The target is a bacterial macro domain-containing protein. Its binding site combines loop residues V24 to R29 and H82 to K84 with helical residues L33, R36, K37, F43, K47 and E51, so it offers exposed backbone, nonpolar patches and several positive charges. All structures and outcomes here, including every effect on binding, are computed predictions and not measurements.

Target sequence: MIELKQGDLLHSAAKALVNTVNCVGVMGRGIALQFRKAFPESFAAYKTLCERGGVKPGRMMVYDLGRLSNPRYVINFPTKRHWKDKSRMEDIEAGLTALVEEVRARNLRSIAIPPLGCGLGGLDWRDVRPRIEAAFRDLPALRVLLFEPVGVPPLSSGSSAILKRTLVVQTKENGR

Starting design, a 78-residue minibinder: MSEALRKARELYRKLVNGEITSLDFFNDVQEVQSDYAPDVIDTEEFYEQLKKMWDGFKEDPKKAAKEFLDYLERVLSQ

This is the structural model for those sequences.
């Protein structure tokens, strides 16, 4: 079951938290930096794997935090090949296939997913959202907390447009 | 001297001494600026300086990091 969420993914109670990463070992800004601060051991493993060329689009890097309470897993999802690149929809699609495989292999009951490849990644949420929904269609028992992009306008559109560019770098996929 | 600049200089010294890698410096200096100089990290100039430093690592990591530190000295001293 997919539940649309707003706010801070890092404060969700899901078993697995999905982080968006590049393949070159940088978590310098935005949500990636927040993941580095919250889970420094996951970052250290990710950086080491990147140094060996082991982080690739279409593969998950799952870090087991080794605890009984949620979250137990950080799933590092490559959404950019380099921190300065745009995201590619083909990489999101291949990554979603791999993400579903990891969910099945671990029998996960809940997962929190950010707006993959949106924001600085440059992909349109209207294109990305249906792909995420389709990927989890065959997992109705899984609770999917799908976090929407920051800065979605309220019903009154005027004030949100002013903040659009300045908010892009916050907790979203500002990989660096 | 601001705290952001002081910590960036410490990171540079660690890089020069071989205590951290250029990748470590790249990650850590962004965290320092996010924590201590958030107004700087959201600028287009900061992003361009990050790209310049990253590209410079191939040739000379210490020189590239020093030029980035010189940039920080200019913007954090204003």
């Amino acid at each position: 079951m997919i539940e649309l969420k707003q706010g801070d993914l890092l404060h969700s109670a899901a078993k697995a938290l999905v982080n968006t990463v590049n393949c070159v070992g940088v978590m310098g800004r935005g949500i990636a930096l927040q993941f580095r601060k919250a889970f420094p051991e996951s970052f250290a493993a990710y950086k080491t794997l990147c140094e060996r060329g082991g982080v690739k689009p279409g593969r998950m890097m799952v870090y087991d935090l080794g605890r009984l309470s949620n979250p137990r897993y950080v799933i590092n999802f490559p959404t950019k090949r380099h921190w300065k690149d745009k995201s590619r929809m083909e990489d999101i699609e291949a990554g979603l296939t791999a993400l579903v495989e990891e969910v099945r292999a671990r029998n996960l009951r809940s997962i929190a997913i950010p707006p993959l490849g949106c924001g600085l990644g440059g992909l349109d949420w209207r294109d990305v959202r249906p792909r995420i929904e389709a990927a989890f269609r065959d997992l109705p028992a899984l609770r999917v907390l799908l976090f929407e992009p920051v800065g979605v306008p309220p019903l009154s559109s005027g004030s949100s447009a002013i903040l659009k560019r300045t908010l892009v770098v916050q907790t979203k996929e500002n990989g660096r | 001297m601001s705290e952001a600049l002081r910590k960036a200089r410490e990171l540079y010294r660690k890089l020069v001494n071989g205590e951290i890698t250029s990748l470590d410096f790249f990650n850590d200096v962004q965290e320092v600026q996010s924590d201590y100089a958030p107004d700087v990290i959201d600028t287009e100039e900061f992003y361009e300086q990050l790209k310049k430093m990253w590209d410079g690592f191939k040739e000379d990591p210490k020189k590239a990091a020093k030029e980035f530190l010189d940039y920080l000295e200019r913007v954090l001293s204003q």

The binder meets the site mainly through helices 2 and 4. Swaps always refer to binder residues, and each trial is compared with the parent sequence, the best design up to that point.

## Trial 1: Aromatics on helices 2 and 4

L23W + N27W + Y47W + L50Y underperforms the starting design in silico by a wide margin. In the parent, binder N27 hydrogen-bonds to the backbone of target G25 and M27 and to target R36, while binder L23 lies against target G25, K47 and E51. Tryptophan is much larger than either and cannot reproduce asparagine's amide bonding. Crowding is plausible, but the variant cannot be placed reliably on the target.

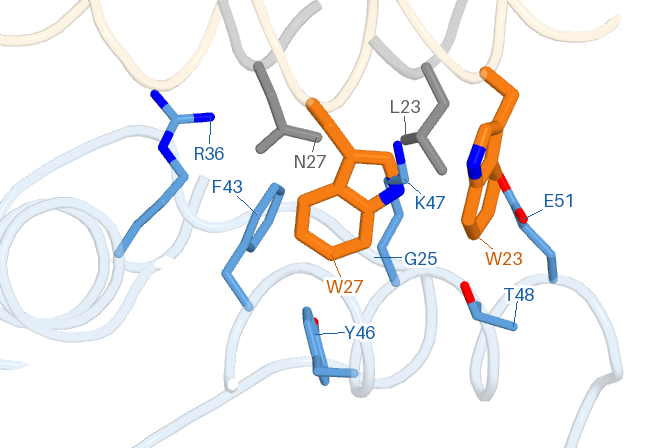
N27W and L23W are overlaid on the parent pose near target G25, R36, F43 and K47, with old side chains gray, new ones orange and target residues blue. Throughout, dashed lines are the polar contacts of just the one model drawn; the description keeps to bonds found in a majority of the models.

## Trial 2: Positions 27, 30, 51 and 54

N27Y + Q30T + K51F + W54H is expected to reduce affinity sharply. The parent's W54, on helix 4, nestles among target V24, V26, H82 and W83 and hydrogen-bonds to H82. Histidine offers less surface to that patch, and tyrosine replaces the compact amide at binder position 27. The binding mode becomes uncertain, and no single swap can be blamed.

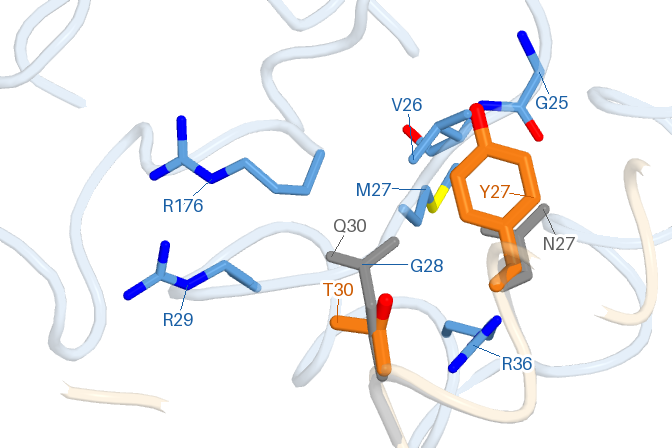
N27Y and Q30T are overlaid on the parent pose beside target G25 to R29 and R36.

## Trial 3: Position 27 and helix 4

With N27M + L50V + W54Q + D55H, the design falls far behind its parent in silico. Methionine lacks the binder asparagine's hydrogen-bonding amide, glutamine lacks the tryptophan ring, and histidine gives up the charge that pairs binder D55 with target K84. Both contact helices probably suffer, although no dependable complex emerges to confirm it.

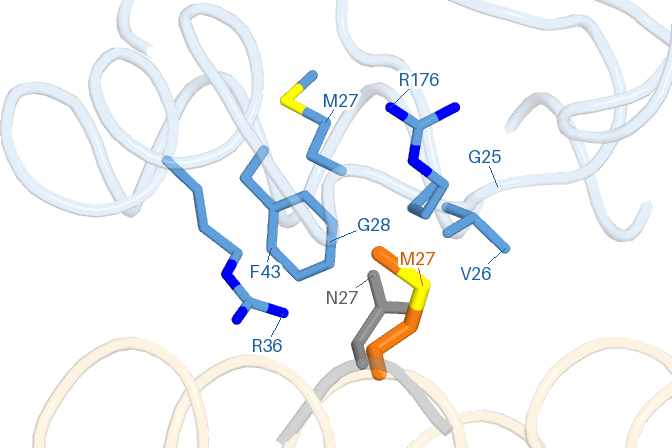
N27M is overlaid on the parent pose among target G25, M27, R36 and F43.

## Trial 4: Acidic residues on helices 2 and 3

A large loss of affinity is predicted for D35S + D42E. Binder D35 forms a salt bridge with target K37, whereas binder D42 only grazes target R29. Serine removes a charge and glutamate preserves one, so the missing bridge is the likelier cause. The variant's position on the target is unresolved.

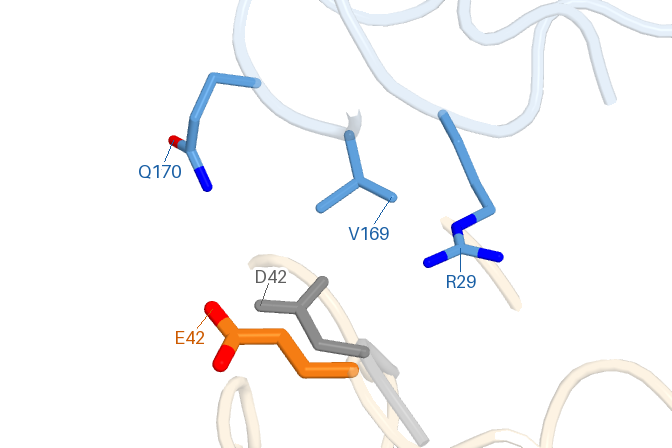
D42E is overlaid on the parent pose with target R29, V169 and Q170.

## Trial 5: Charges on helix 2

F26E + Q30K underperforms heavily in silico. The binder's F26 rests on target V26 and W83, and its Q30 on target G28. Glutamate would put a charge against a nonpolar patch, and lysine would bring a positive charge near target R29. Either could explain why the model finds no convincing fit.

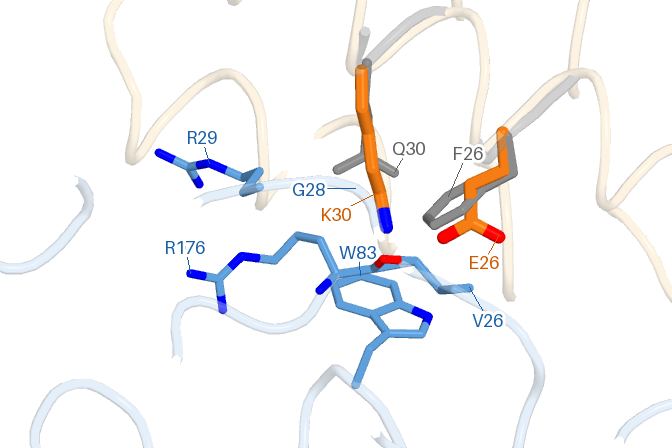
F26E and Q30K are overlaid on the parent pose near target V26, G28, R29 and W83.

## Trial 6: Positions 35, 41, 42 and 50

D35T + I41V + D42N + L50F is expected to lower affinity substantially, and its docking is uncertain. Threonine cannot keep the binder's salt bridge to target K37. Binder I41 bonds to target R29 through its backbone, which valine could also do. Phenylalanine adds bulk at binder L50, which only skims target W83, so it might disturb the binder's own packing.

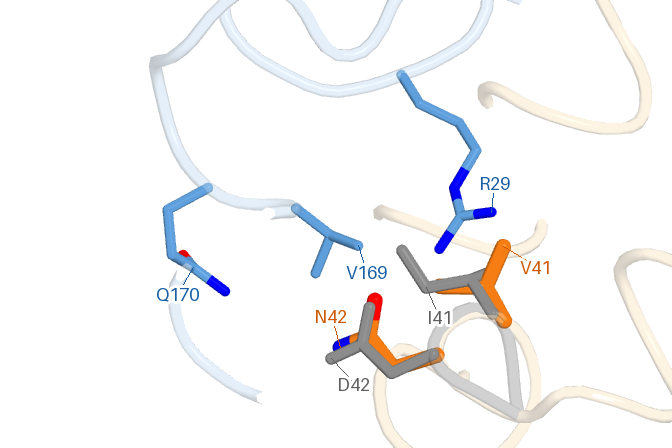
D42N and I41V are overlaid on the parent pose with target R29, V169 and Q170.

## Trial 7: Positions 28 and 51

D28N + K51E outperforms the parent in silico. Binder K51 lies against target W83 and K84, placing like charges together. The new glutamate gives up the W83 contact but stays against K84 and forms a salt bridge with it. Binder position 28 only brushes target R36, before and after. The charge reversal is the more evident explanation, though it is not tested alone. Both swaps are carried forward.

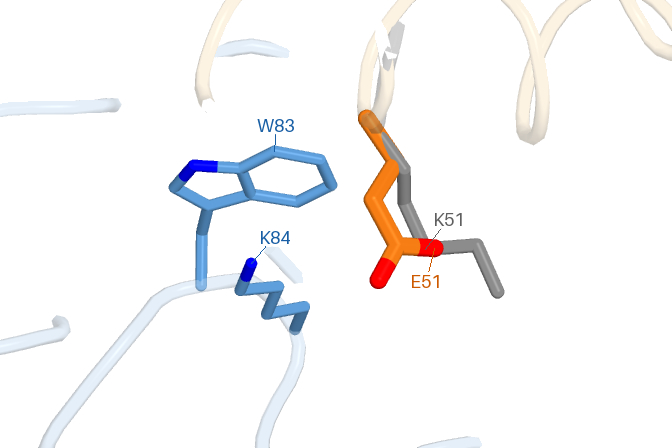
K51E is shown beside target W83 and K84.

## Trial 8: Positions 27 and 47

N27Q + Y47F is predicted to reduce affinity greatly against the new parent. Both swaps are conservative. Glutamine keeps the amide but extends it by a carbon, perhaps out of register with the backbone of target G25 and M27. Phenylalanine drops the hydroxyl of binder Y47, which now contacts target R29 and W83. With no trustworthy pose, the two effects remain entangled.

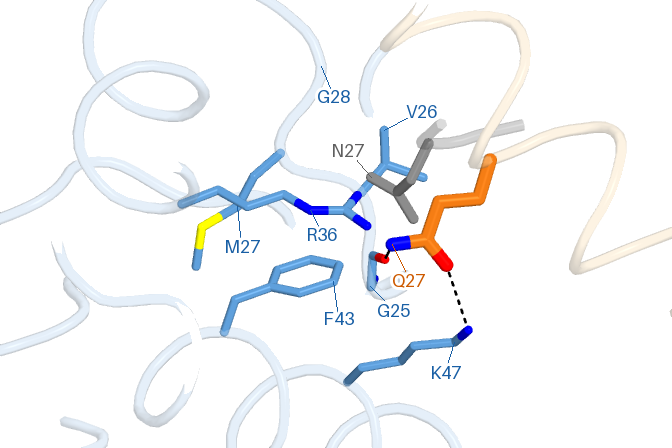
N27Q is shown among target G25, M27, R36 and F43.

## Trial 9: Acids at positions 34 and 47

In silico, S34D + Y47E underperforms by a large margin. Binder position 34 remains at the edge of target L33. At binder position 47, glutamate loses tyrosine's contact with target R29 and scarcely reaches target W83. Elsewhere, target K37 loses its contact with binder E31 and its salt bridge with binder D35. Extra negative charge apparently does not make up for lost packing, even at this basic site.

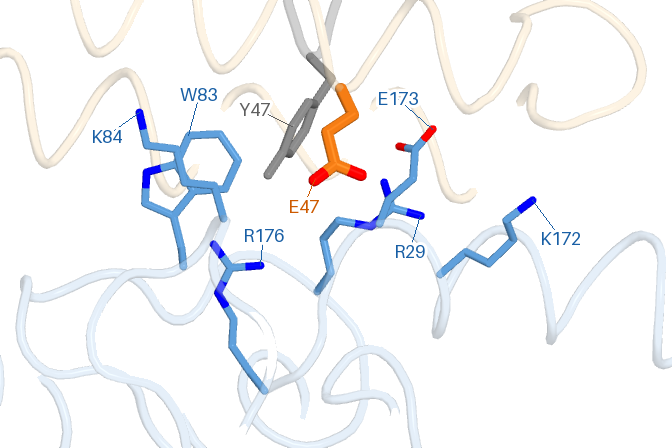
Y47E is shown with target R29, W83 and K84.

## Trial 10: Helices 2 and 3

L23K + N27P + D35E + D42N is expected to weaken binding severely, and no reliable complex is obtained. Proline removes the binder's N27 amide and tends to distort a helix. Lysine at binder position 23 would sit near target K47, although target E51 is also close. Binder D42 has no stable contact in this parent, so the helix 2 swaps are the stronger suspects.

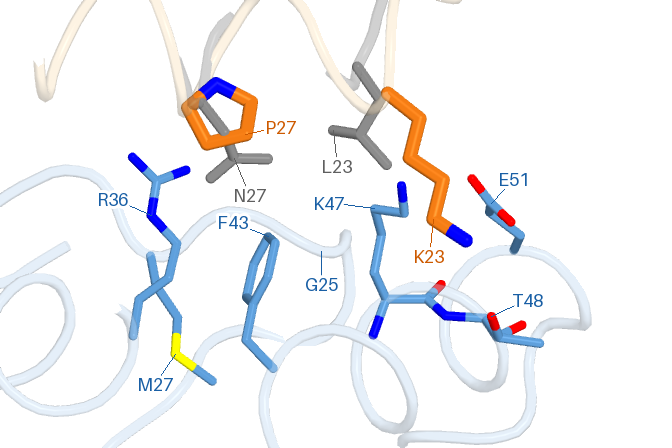
N27P and L23K are overlaid on the parent pose near target G25, M27, R36, K47 and E51.

## Trial 11: Positions 35 and 50

D35E + L50F trails the parent badly in silico. Glutamate retains the charge that pairs binder D35 with target K37, yet the pose becomes doubtful. The bridge may depend on aspartate's shorter reach, or phenylalanine may be too bulky at binder position 50, on the fringe of target W83. The contacts do not distinguish these possibilities.

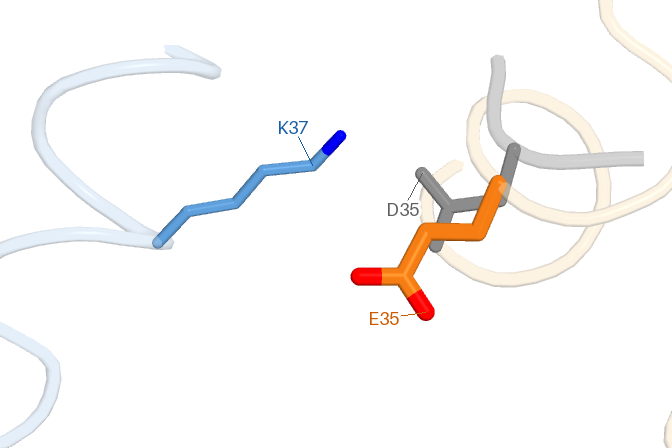
D35E is shown with target K37.

## Trial 12: Positions 27, 35, 47 and 51

For N27L + D35E + Y47E + E51K, predicted affinity drops steeply. Leucine is close to asparagine in size but cannot supply its side-chain hydrogen bonds to the target backbone. The variant also removes the binder's Y47 ring and restores a lysine opposite target K84. These changes may compound, and the model gives no clear placement.

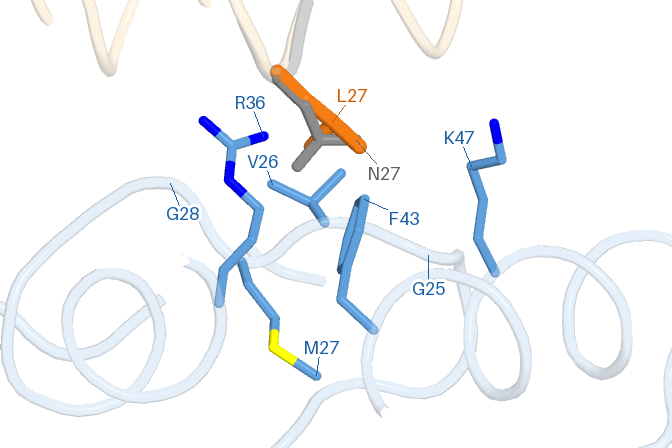
N27L is overlaid on the parent pose among target G25, M27, R36 and F43.

## Trial 13: Hydrophobic residues on helix 2

L23Y + F26L strongly underperforms in silico. Tyrosine enlarges the binder side chain next to target G25, K47 and E51, while leucine shrinks the one covering target V26 and W83. The binding mode is left undefined. Since both positions stay largely hydrophobic, shape probably matters at one or both.

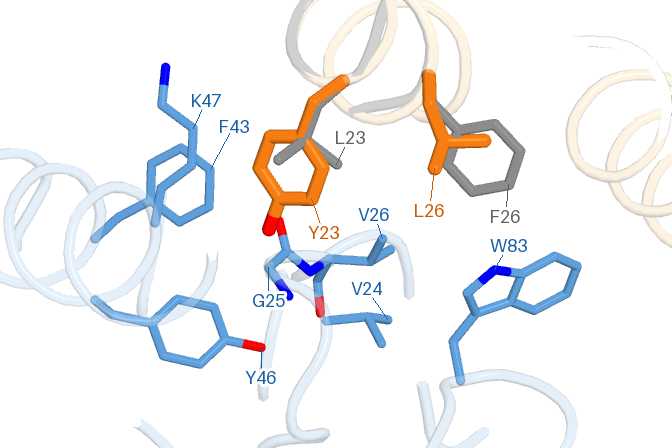
L23Y and F26L are overlaid on the parent pose near target G25, V26, K47 and W83.

## Trial 14: Neighbors on helix 4

Y47L + E51K is expected to cause a large reduction in affinity. Leucine lacks the flat ring that binder Y47 presents to target R29 and W83, and lysine cannot keep binder E51's salt bridge to target K84. Both losses could contribute, but the modelled complex is too uncertain to show new contacts.

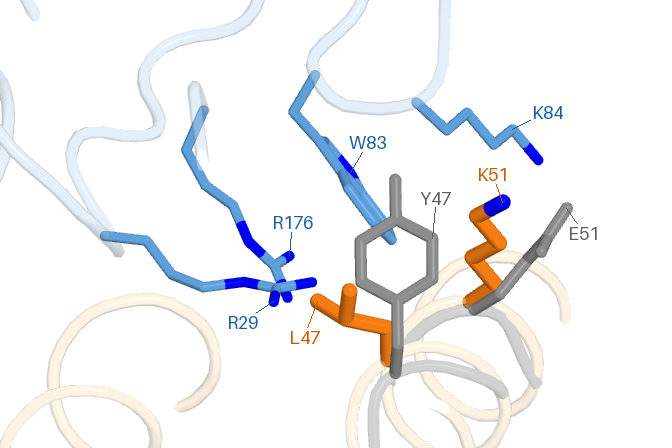
Y47L and E51K are overlaid on the parent pose with target R29, W83 and K84.

## Trial 15: Positions 23, 24, 47 and 51

L23F + D24Y + Y47F + E51N performs far below the parent in silico. It neutralizes binder D24, which pairs with target K47, and binder E51, which pairs with target K84. It also enlarges the binder's L23 and again removes its Y47 hydroxyl. Lost charge pairing on both helices may be why no credible pose remains.

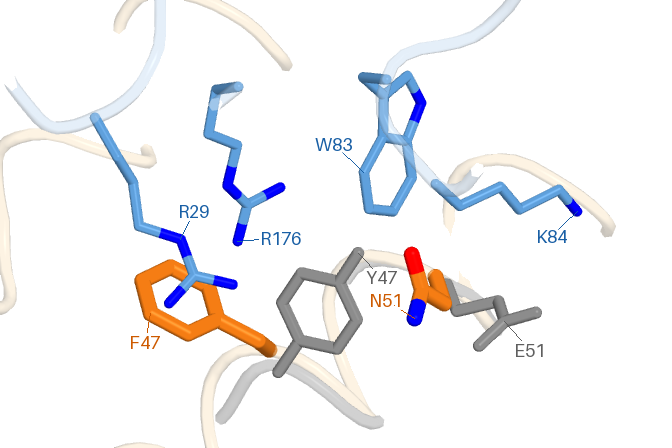
Y47F and E51N are overlaid on the parent pose with target R29, W83 and K84.

## Trial 16: Helices 1, 3 and 4

K7R + I41V + D42E + E44K is expected to enhance affinity. None of these binder positions holds a steady target contact before or after, so the contacts do not explain the gain. An indirect effect on the binder's fold or charge distribution is possible. The acceptance of D42E and I41V here suggests that their companion swaps caused the losses in trials 4 and 6, although the parent differs. All four swaps are carried forward.

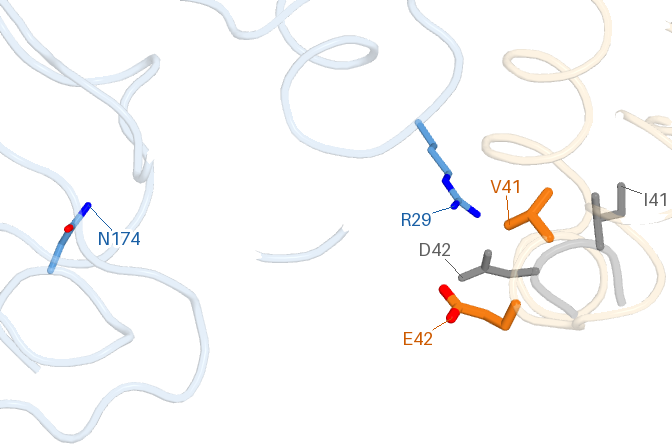
D42E and I41V are shown with target R29 and N174.

## Trial 17: Positions 24, 28, 54 and 55

D24M + N28H + W54F + D55L underperforms the updated parent drastically in silico. Nonpolar residues replace the binder aspartates that pair with target K47 and K84. Phenylalanine lacks the ring NH with which binder W54 can bond to target H82, and histidine replaces binder N28, which in this parent hydrogen-bonds to target R36. The combined polar losses may explain the unresolved pose.

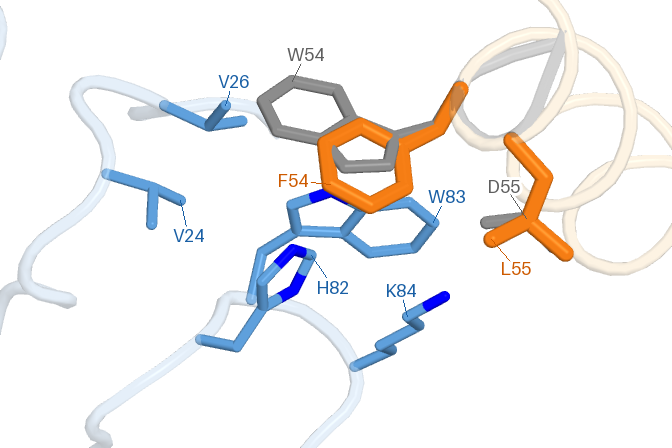
W54F and D55L are overlaid on the parent pose near target V24, V26, H82, W83 and K84.

## Trial 18: Positions 28, 34, 51 and 62

N28D + S34T + E51K + K62V is expected to reduce affinity, though a pose is retained. Binder D28 turns the hydrogen bond with target R36 into a salt bridge, and binder T34 makes fuller contact with target L33. However, binder K51 touches target W83 and K84 without a salt bridge, and binder Y47 loses target R29. Binder position 62 stays out of contact. The helix 4 losses seem to outweigh the gains, consistent with trial 7, and the parent is kept.

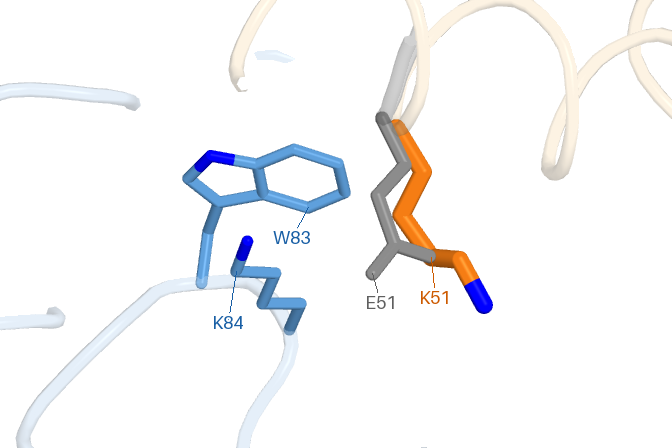
E51K is shown beside target W83 and K84.

## Final design

The best design comes from trial 16 and carries K7R + D28N + I41V + D42E + E44K + K51E. It far outperforms the starting design in silico, and its interface is predicted with confidence.

Final sequence: MSEALRRARELYRKLVNGEITSLDFFNNVQEVQSDYAPDVVETKEFYEQLEKMWDGFKEDPKKAAKEFLDYLERVLSQ

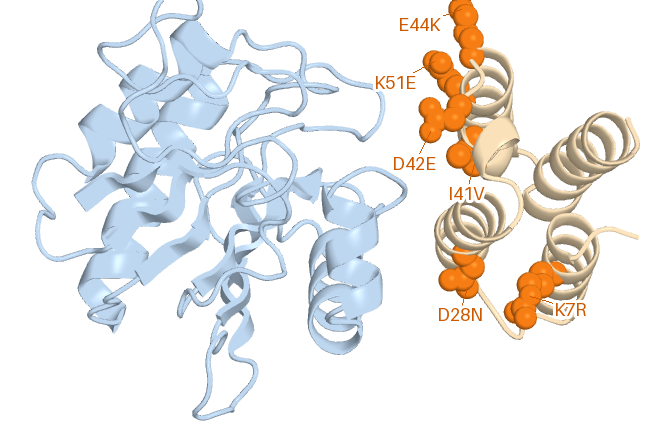
The final complex is shown with the target pale blue, the binder pale orange and side chains that differ from the start as orange spheres.

## What the target favors

Every trial combines swaps, so preferences at single positions are inferences. On binder helix 2, the predictions favor a compact amide, N27, against the backbone of target G25 and M27 and beside target R36 and F43. Every variant replacing it fares far worse. Around it, they favor binder L23 against target G25, K47 and E51, an aromatic F26 over target V26 and W83, Q30 against target G28, and N28 bonding to target R36. On binder helix 4, they favor W54 among target V24, V26, H82 and W83, and Y47 against target R29.

The predictions also favor acids placed directly opposite the target's basic residues: binder D24 for target K47, binder E31 for target R36, binder D35 for target K37, and binder E51 and D55 for target K84. E31 is never varied, so its role rests on the modelled contacts alone.

The changes to avoid, on these predictions, are neutralizing the paired acids, putting lysine opposite target K84, trading the binder's aromatic contacts for smaller or charged side chains, and adding bulk at binder positions 23, 27 or 50. Even conservative swaps at the interface appear in variants with large predicted losses, so shape and reach seem to matter along with charge.